Scientist: The target is an ASCH domain-containing protein from the Bacteroidota/Chlorobiota group.

Target sequence: METLDFETNWNGGKLNMDCFTTFRLHNPKKYAVGNSLIISLKGTPIKEAIIMQIKKVKLSEVNEFMAHIDTGYNREEFAKIVKKMYKNIENIENQDFDFMLLKTTRKIPTLFEKD

Starting binder: DDVEEILAFAKENGISVEELLMQAMWEYMFSNDDDDEKLLKIIEILYDAYEEETGADDKQLKNKKKLIKLFKKRVAAKKKKKAAQ

A model of the two together, with the target as the first chain:
Amino acid sequence: METLDFETNWNGGKLNMDCFTTFRLHNPKKYAVGNSLIISLKGTPIKEAIIMQIKKVKLSEVNEFMAHIDTGYNREEFAKIVKKMYKNIENIENQDFDFMLLKTTRKIPTLFEKD
Amino acid sequence: DDVEEILAFAKENGISVEELLMQAMWEYMFSNDDDDEKLLKIIEILYDAYEEETGADDKQLKNKKKLIKLFKKRVAAKKKKKAAQ
Repeated sequence: METLDFETNWNGGKLNMDCFTTFRLHNPKKYAVGNSLIISLKGTPIKEAIIMQIKKVKLSEVNEFMAHIDTGYNREEFAKIVKKMYKNIENIENQDFDFMLLKTTRKIPTLFEKD
Repeated sequence: DDVEEILAFAKENGISVEELLMQAMWEYMFSNDDDDEKLLKIIEILYDAYEEETGADDKQLKNKKKLIKLFKKRVAAKKKKKAAQ
């Protein structure tokens, strides 16, 4: 089971919710409907989730709704964030990304219950 | 009515209101046809049900409410554009 790392709990704490989105560089081996992932926040595993939906998109195809639901930022700020995260990628505008809807399948309570 | 049908669907399929709300929002984000109003109506019903389950002090509830306002703005803009054609 692969790990999906987050540096920030975006959009007012989306990772605390049962269902949440993420936006990552296209990786069809790691990201497929039905795959389970360990969700890690700042290096700490917090839960497991299953991929419910994937839409392959380019950064230029991100709309205001995708940006807001994923990060709580508008489309222009979302694009700046992605470019910063993938600053080593040439021609980022033409790269394929996976926009995903995930559902929590198991919480890891010892990490949350102990602070 | 539509409220009862949507909530019965959630119960029959063992799907939480939160999950169904997020699935409906997912569908709306990639919708490009005239069904935007129908999807928005479904989203609003699910939002109201979610708000009832979690109470008014949930931070995610506020964020989803902002997103619904953006959806409404898109529907209004599409209607205006169609009327001008």

Colleague: All the structures and effects on binding here are computed, and none has been measured.

Scientist: Take Q23Y+F71T+R74Q. The binder's Q23 hydrogen-bonds to target Q53 and touches L101, while its F71 and R74 lean on target F65.

Colleague: The modelled interaction is essentially unchanged, so the starting binder remains the parent sequence, the best design so far. Y23 trades the hydrogen bond for packing on target M52, T71 still meets F65, and Q74 only grazes target E64. Gains and losses may cancel.

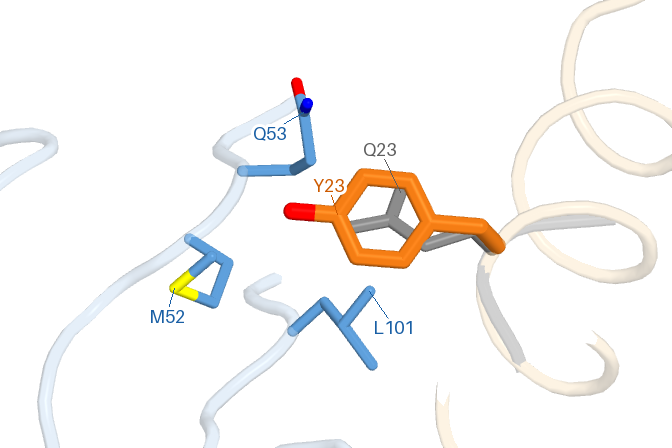
Q23Y near target M52, Q53 and L101, with the old side chain gray, the new one orange and target residues blue. These views use one predicted model apiece and draw its polar contacts as dashes; the discussion ignores those that don't recur across predictions.

Scientist: What about E19D+F71D+R74Y? Binder E19 rests on target C19 and forms a salt bridge with K103, and the other two sit against F65.

Colleague: The calculation strongly disfavors it. D19 keeps the salt bridge but leaves C19 and lies near the target's acidic D18. Y74 packs on target E64 and F65, while D71 puts a charge against the F65 ring. Either aspartate could be costly.

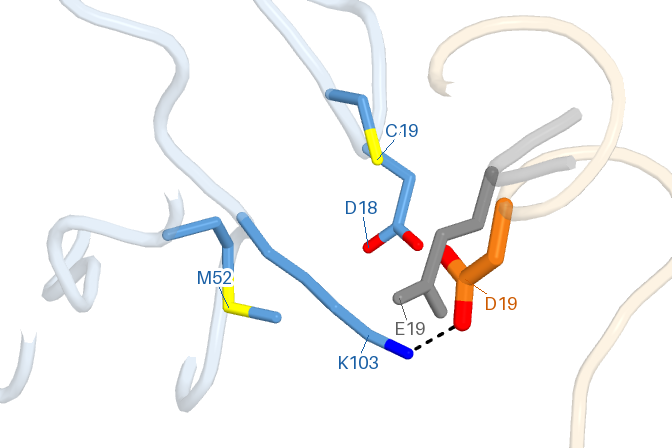
E19D with target D18, C19 and K103.

Scientist: In F30Y+Q60E+N63G, binder F30 starts against target K55, M66 and F99. Binder Q60 hydrogen-bonds to the backbone of target N11 and G12 and touches M17, and binder N63 also bonds to N11.

Colleague: The modelled interaction gets weaker. Y30 keeps the same neighbors, but E60 and G63 all but let go of the target. The lost hydrogen bonds to that loop are a plausible cause.

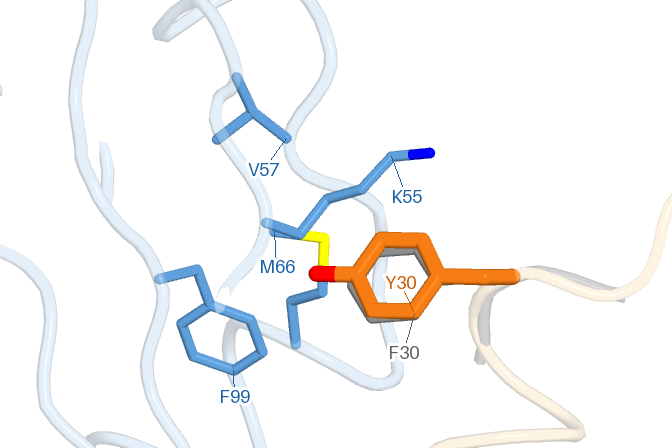
F30Y beside target K55, M66 and F99.

Scientist: And Q60H alone, replacing the glutamine that holds target N11, G12 and M17?

Colleague: The calculation is indifferent, and Q60 stays. Histidine keeps the bond to the N11 backbone and packs on target K14 and M17, which may make up for losing G12.

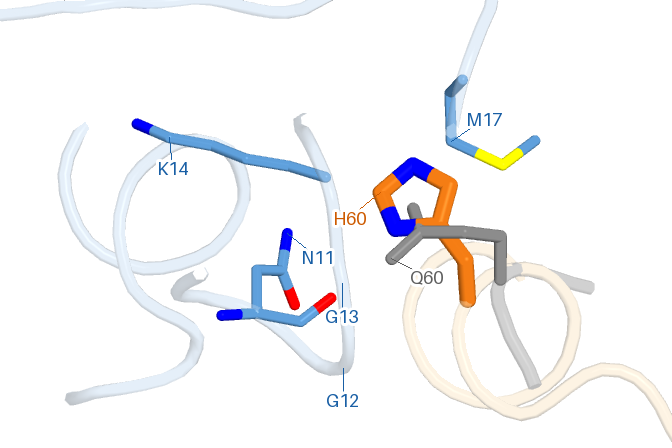
Q60H with target N11, G12, K14 and M17.

Scientist: Y28F removes a hydroxyl from a binder residue that only brushes target F65. What happens?

Colleague: It is computed to be favorable and enters the parent sequence. F28 has no lasting target contact in this prediction, and binder M29 loses a backbone hydrogen bond to target N63, so the contacts don't explain the gain.

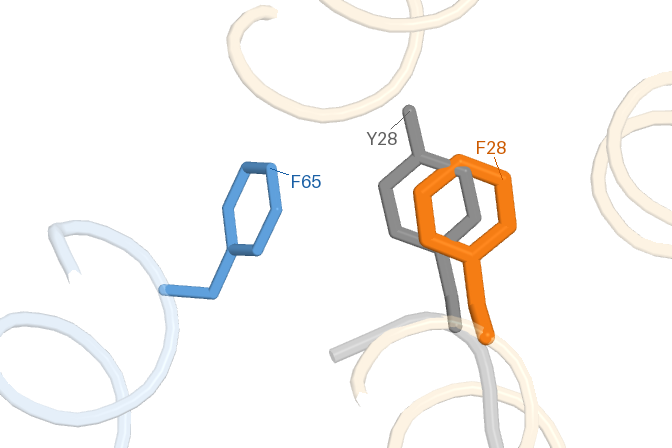
Y28F near target F65.

Scientist: Now E19A+Y50S+D57E. Binder E19 pairs with target K103, Y50 lies on target M17, and D57 is in a binder loop without a regular partner.

Colleague: That is disfavored by the calculation. A19 gives up the salt bridge, S50 no longer reaches M17, and E57 adds no contact. The two shortened side chains probably account for it.

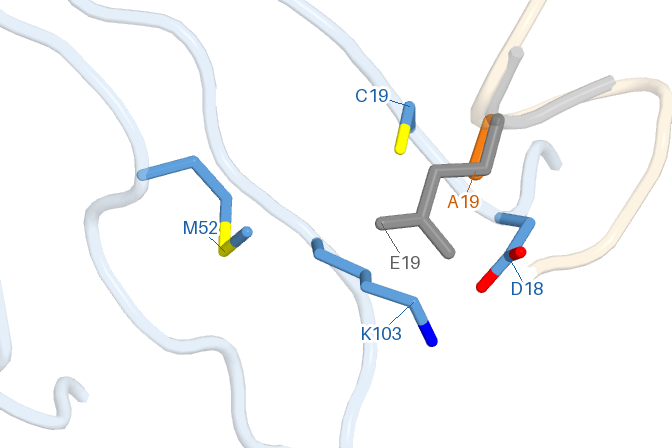
E19A with target D18, C19 and K103.

Scientist: How does W26H+K59Y+F71L fare? Binder W26 spreads over the target's strands at Q53, I54, K55, F99, M100 and L101. Binder K59 touches target G12, and F71 touches F65.

Colleague: The modelled interaction gets much weaker. H26 hydrogen-bonds to Q53 but loses I54, K55 and M100. Y59 adds contact with target N11 and L71 stays on F65, so I suspect the smaller ring at 26 covers too little surface.

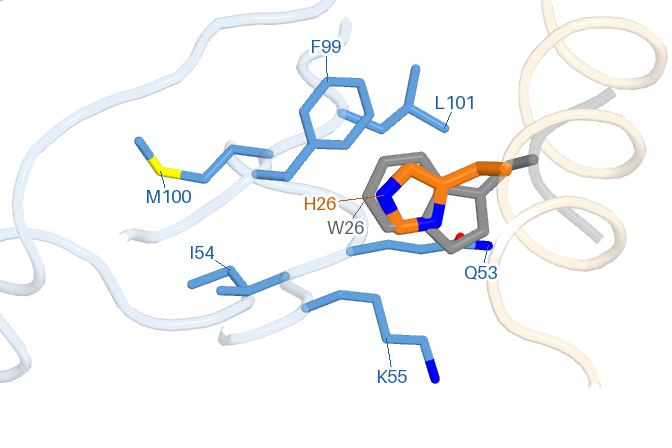
W26H against target Q53, I54, K55, F99, M100 and L101.

Scientist: Consider M29I+N63K+F71M. Binder M29 sits among target F65, M66, I69 and F99, binder N63 hydrogen-bonds to target N11, and F71 lies on F65.

Colleague: This variant is favored by the calculation and becomes the parent sequence. I29 packs on F65 and I69, K63 touches N11 without the hydrogen bonds, and M71 keeps F65. The new side chains may fit better, but fewer contacts hardly explain a gain, and no single edit can take the credit.

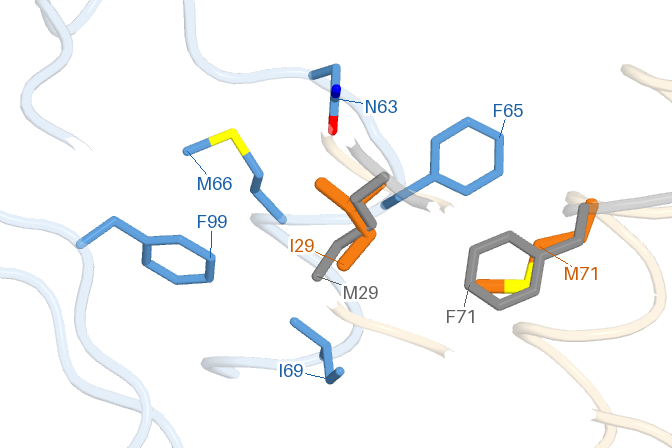
M29I and F71M with target F65, M66, I69 and F99.

Scientist: What of E18F+E27D+K64D? Binder E18 packs on target M17 and bonds to the backbone of D18 and C19, despite D18's like charge. Binder E27 and K64 just skim target Q53 and M17, respectively.

Colleague: It is computed to be unfavorable. F18 packs on M17 and C19, but its ring cannot make those backbone bonds. D27 still skims Q53, D64 loses contact, and binder Q60 loses its hydrogen bonds too. The missing polar anchors may be the cost.

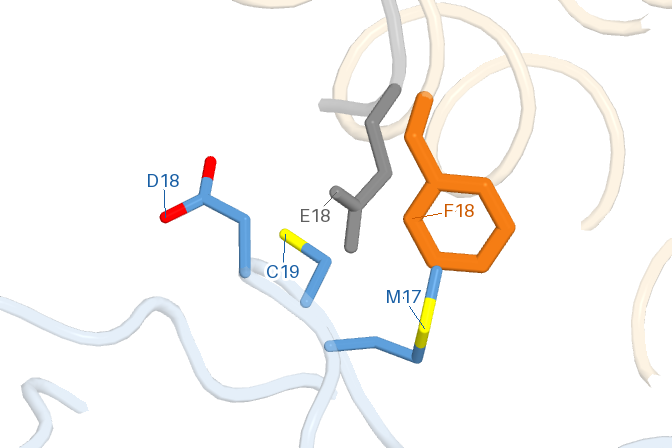
E18F beside target M17, D18 and C19.

Scientist: E19N+Q23R+L70V changes the binder's partners for target K103 and Q53, plus L70, which lies on target F65 and H68.

Colleague: The calculation disfavors this by a wide margin. N19 hydrogen-bonds to target D18 but has no salt bridge, R23 loses Q53 and sits near the target's positive K103, and V70 holds only F65. Binder E18 and Q60 also shed backbone bonds, so the damage is probably shared.

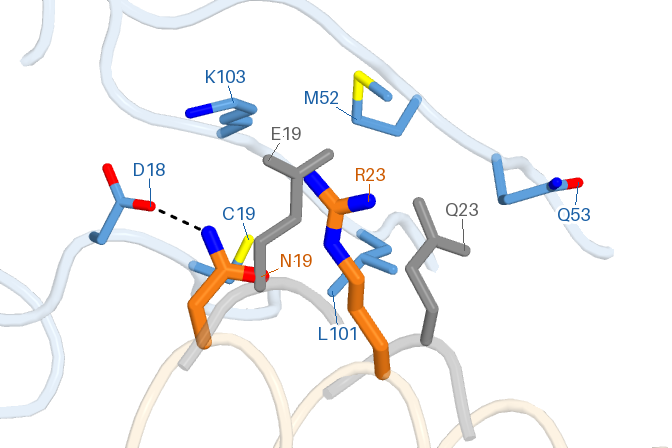
E19N and Q23R with target D18, C19, Q53 and K103.

Scientist: And E27D+F30Y+K64S? Binder F30 is against target K55, M66 and F99, while E27 and K64 hardly reach the target.

Colleague: The modelled interaction becomes far weaker. Y30 retains only K55, neither D27 nor S64 holds a contact, and binder M22 and M25 come off target I69. A hydroxyl may suit this greasy patch poorly, though tyrosine keeps all its neighbors in the earlier F30Y variant, so that is uncertain.

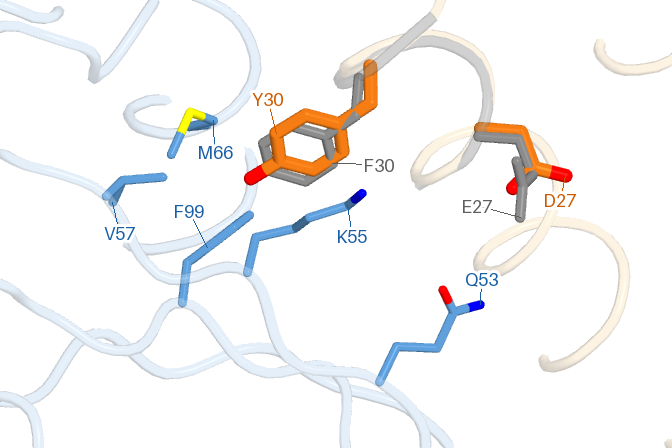
F30Y and E27D with target Q53, K55, M66 and F99.

Scientist: Next is E18D+F30E+Q60N. Binder E18 and Q60 both touch target M17 and bond to the target backbone, and F30 covers M66 and F99.

Colleague: It is computed to be very unfavorable. The binder's D18 keeps its backbone bonds but loses M17 and still faces the target's D18. E30 abandons the hydrophobic patch, and N60 makes no stable contact. Reach probably matters at 60, and a nonpolar surface at 30.

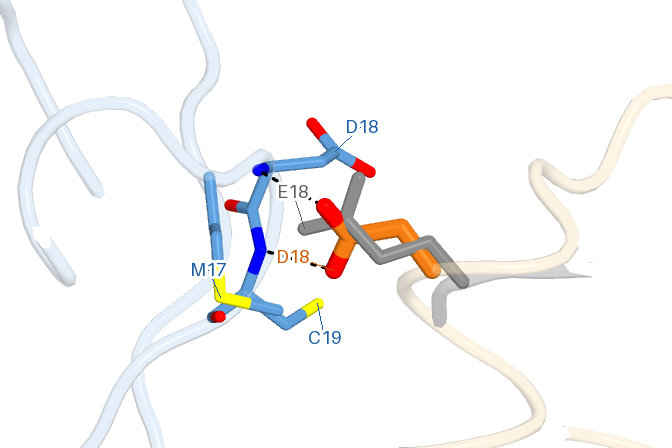
E18D with target M17, D18 and C19.

Scientist: What does Q23Y+Y50T+L70V do? In the parent sequence these touch target Q53 and L101, M17, and F65 and H68, respectively.

Colleague: The modelled interaction weakens sharply. Y23 touches only L101, T50 loses M17, and V70 loses H68. Binder Q60 slips off M17 as well. Since Q23Y also appears in a neutral variant, the smaller residues at 50 and 70 are the likelier culprits.

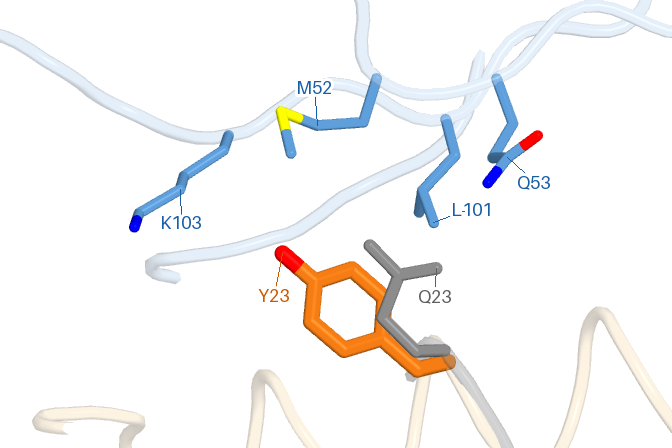
Q23Y near target M52, Q53 and L101.

Scientist: Then E18L+E27D+F30Q, replacing the binder's link to the backbone of target D18 and C19, a faint contact with Q53, and the ring on M66 and F99?

Colleague: It is heavily disfavored by the calculation. L18 keeps only target M17, D27 has no firm contact, and Q30 merely grazes target Q53 and K55. A greasy residue at a hydrogen-bonding site and a polar one at a greasy site both look mismatched.

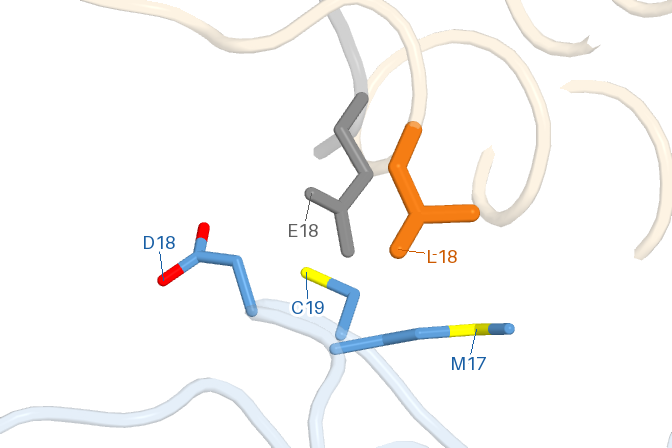
E18L beside target M17, D18 and C19.

Scientist: How about F28L alone? In the current parent sequence, F28 does rest on target F65.

Colleague: The modelled interaction gets weaker. L28 has no consistent contact with the target. Phenylalanine beats both leucine and tyrosine here, which suggests a preference for an aromatic ring without a polar tip.

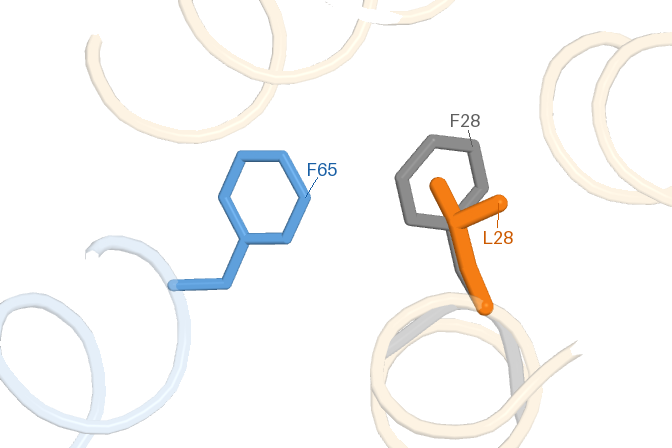
F28L near target F65.

Scientist: Take E19K+M22S+L70R. Binder E19 pairs with target K103, M22 nestles among target C19, I69 and L101, and L70 lies on F65 and H68.

Colleague: This is computed to be highly unfavorable, and the binder's placement is too uncertain to read contacts from. Presumably lysine repels K103, serine leaves a hydrophobic gap, and arginine brings charge to F65, but these can't be separated.

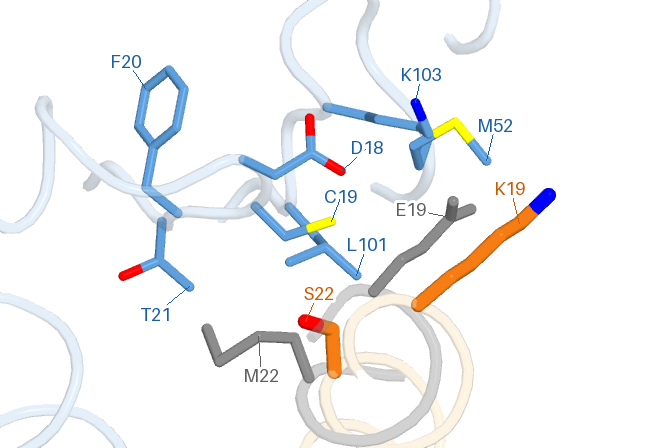
M22S and E19K with target C19, L101 and K103.

Scientist: What about K59R+K66R+L70A? The binder's lysines lightly touch target G12 and H68, respectively, and L70 covers F65 and H68.

Colleague: The calculation disfavors it. R59 finds no regular partner, R66 only brushes target H68 and G72, and A70 keeps F65 alone. Binder M22 and M25 also leave target I69. As with valine, a smaller side chain at 70 may support the packing less well.

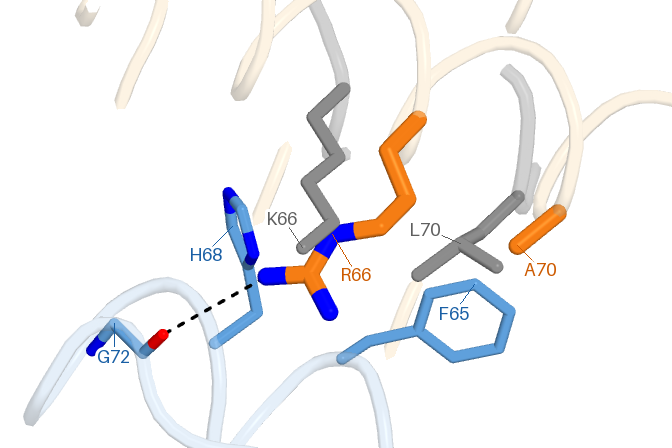
L70A and K66R with target F65, H68 and G72.

Scientist: And E18N+N32S+D36K? Binder E18 bonds to the target backbone next to acidic D18, while N32 in a loop and D36 in the third helix have no settled target contacts.

Colleague: The modelled interaction gets stronger, and all three edits join the parent sequence. N18 keeps target M17 and the bond to the C19 backbone. Binder S16 now touches target D18, and M22 reaches target F20. Shedding the charge while still hydrogen-bonding, which aspartate, leucine and phenylalanine don't achieve, may be the benefit. S32 and K36 stay off the target but could contribute indirectly.

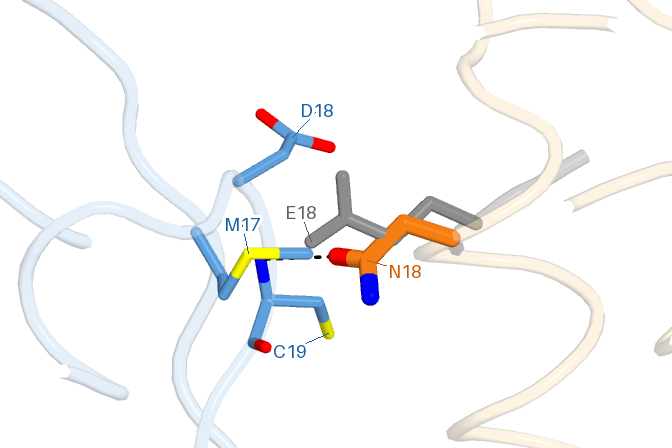
E18N with target M17, D18 and C19.

Scientist: What does Q23M do on its own, given that Q23 bonds to target Q53 and packs on L101?

Colleague: It is computed to be unfavorable, so Q23 stays. M23 loses the hydrogen bond and scarcely meets L101, and binder S16 leaves target D18. Methionine seems to offer no compensating packing, as tyrosine may on target M52 in the neutral variant.

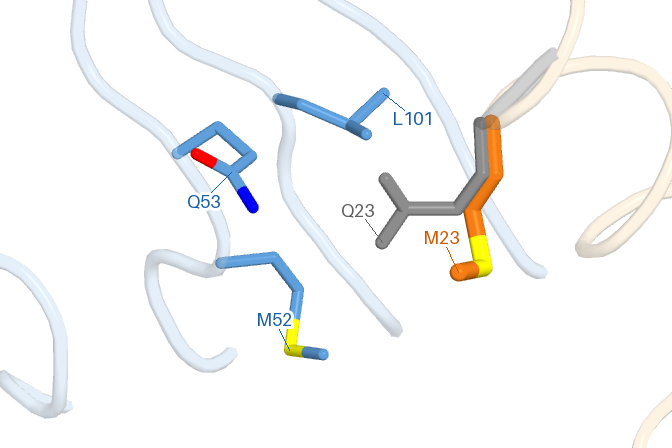
Q23M near target M52, Q53 and L101.

Scientist: Which design is best overall?

Colleague: The one carrying E18N+Y28F+M29I+N32S+D36K+N63K+F71M. Its modelled interaction is far stronger than the starting binder's, and its interface is predicted with confidence.

Final binder: DDVEEILAFAKENGISVNELLMQAMWEFIFSSDDDKEKLLKIIEILYDAYEEETGADDKQLKKKKKLIKLMKKRVAAKKKKKAAQ

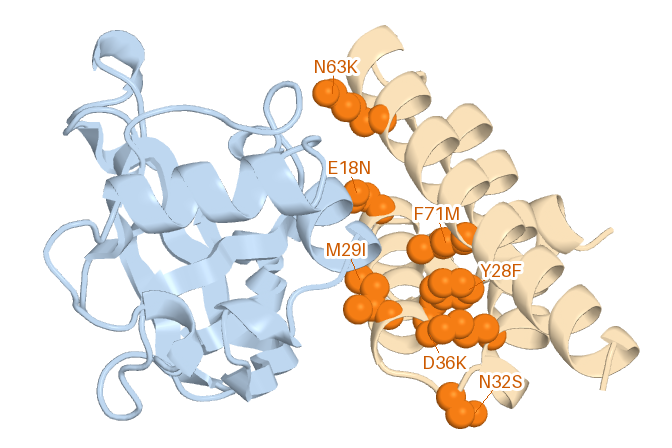
The whole final complex, with the target pale blue, the binder pale orange and side chains that differ from the start as orange spheres.

Scientist: So what does this target want from a binder?

Colleague: The predictions favor a broad hydrophobic core with polar anchors around it. On the binder's second helix, W26 covers the target's strands, F30 lies on M66 and F99, and M22 fits among C19, F20, I69 and L101. Binder M25, F28 and I29, with L67, L70 and M71 from the fourth helix, surround the target helix bearing F65 and I69.

At the edges, they favor neutral N18 bonding to the target's C19 backbone, E19 pairing with target K103, and Q23 bonding to target Q53. Binder Y50 rests on target M17, and position 60 suits glutamine or histidine, both able to reach the target's N11 backbone.

They disfavor variants that shrink binder positions 22, 26, 50 or 70, add polarity at 30, replace E19, or make 18 purely hydrophobic. Most of those lessons come from combined edits, and only the preferences at 23, 28 and 60 have support from single ones.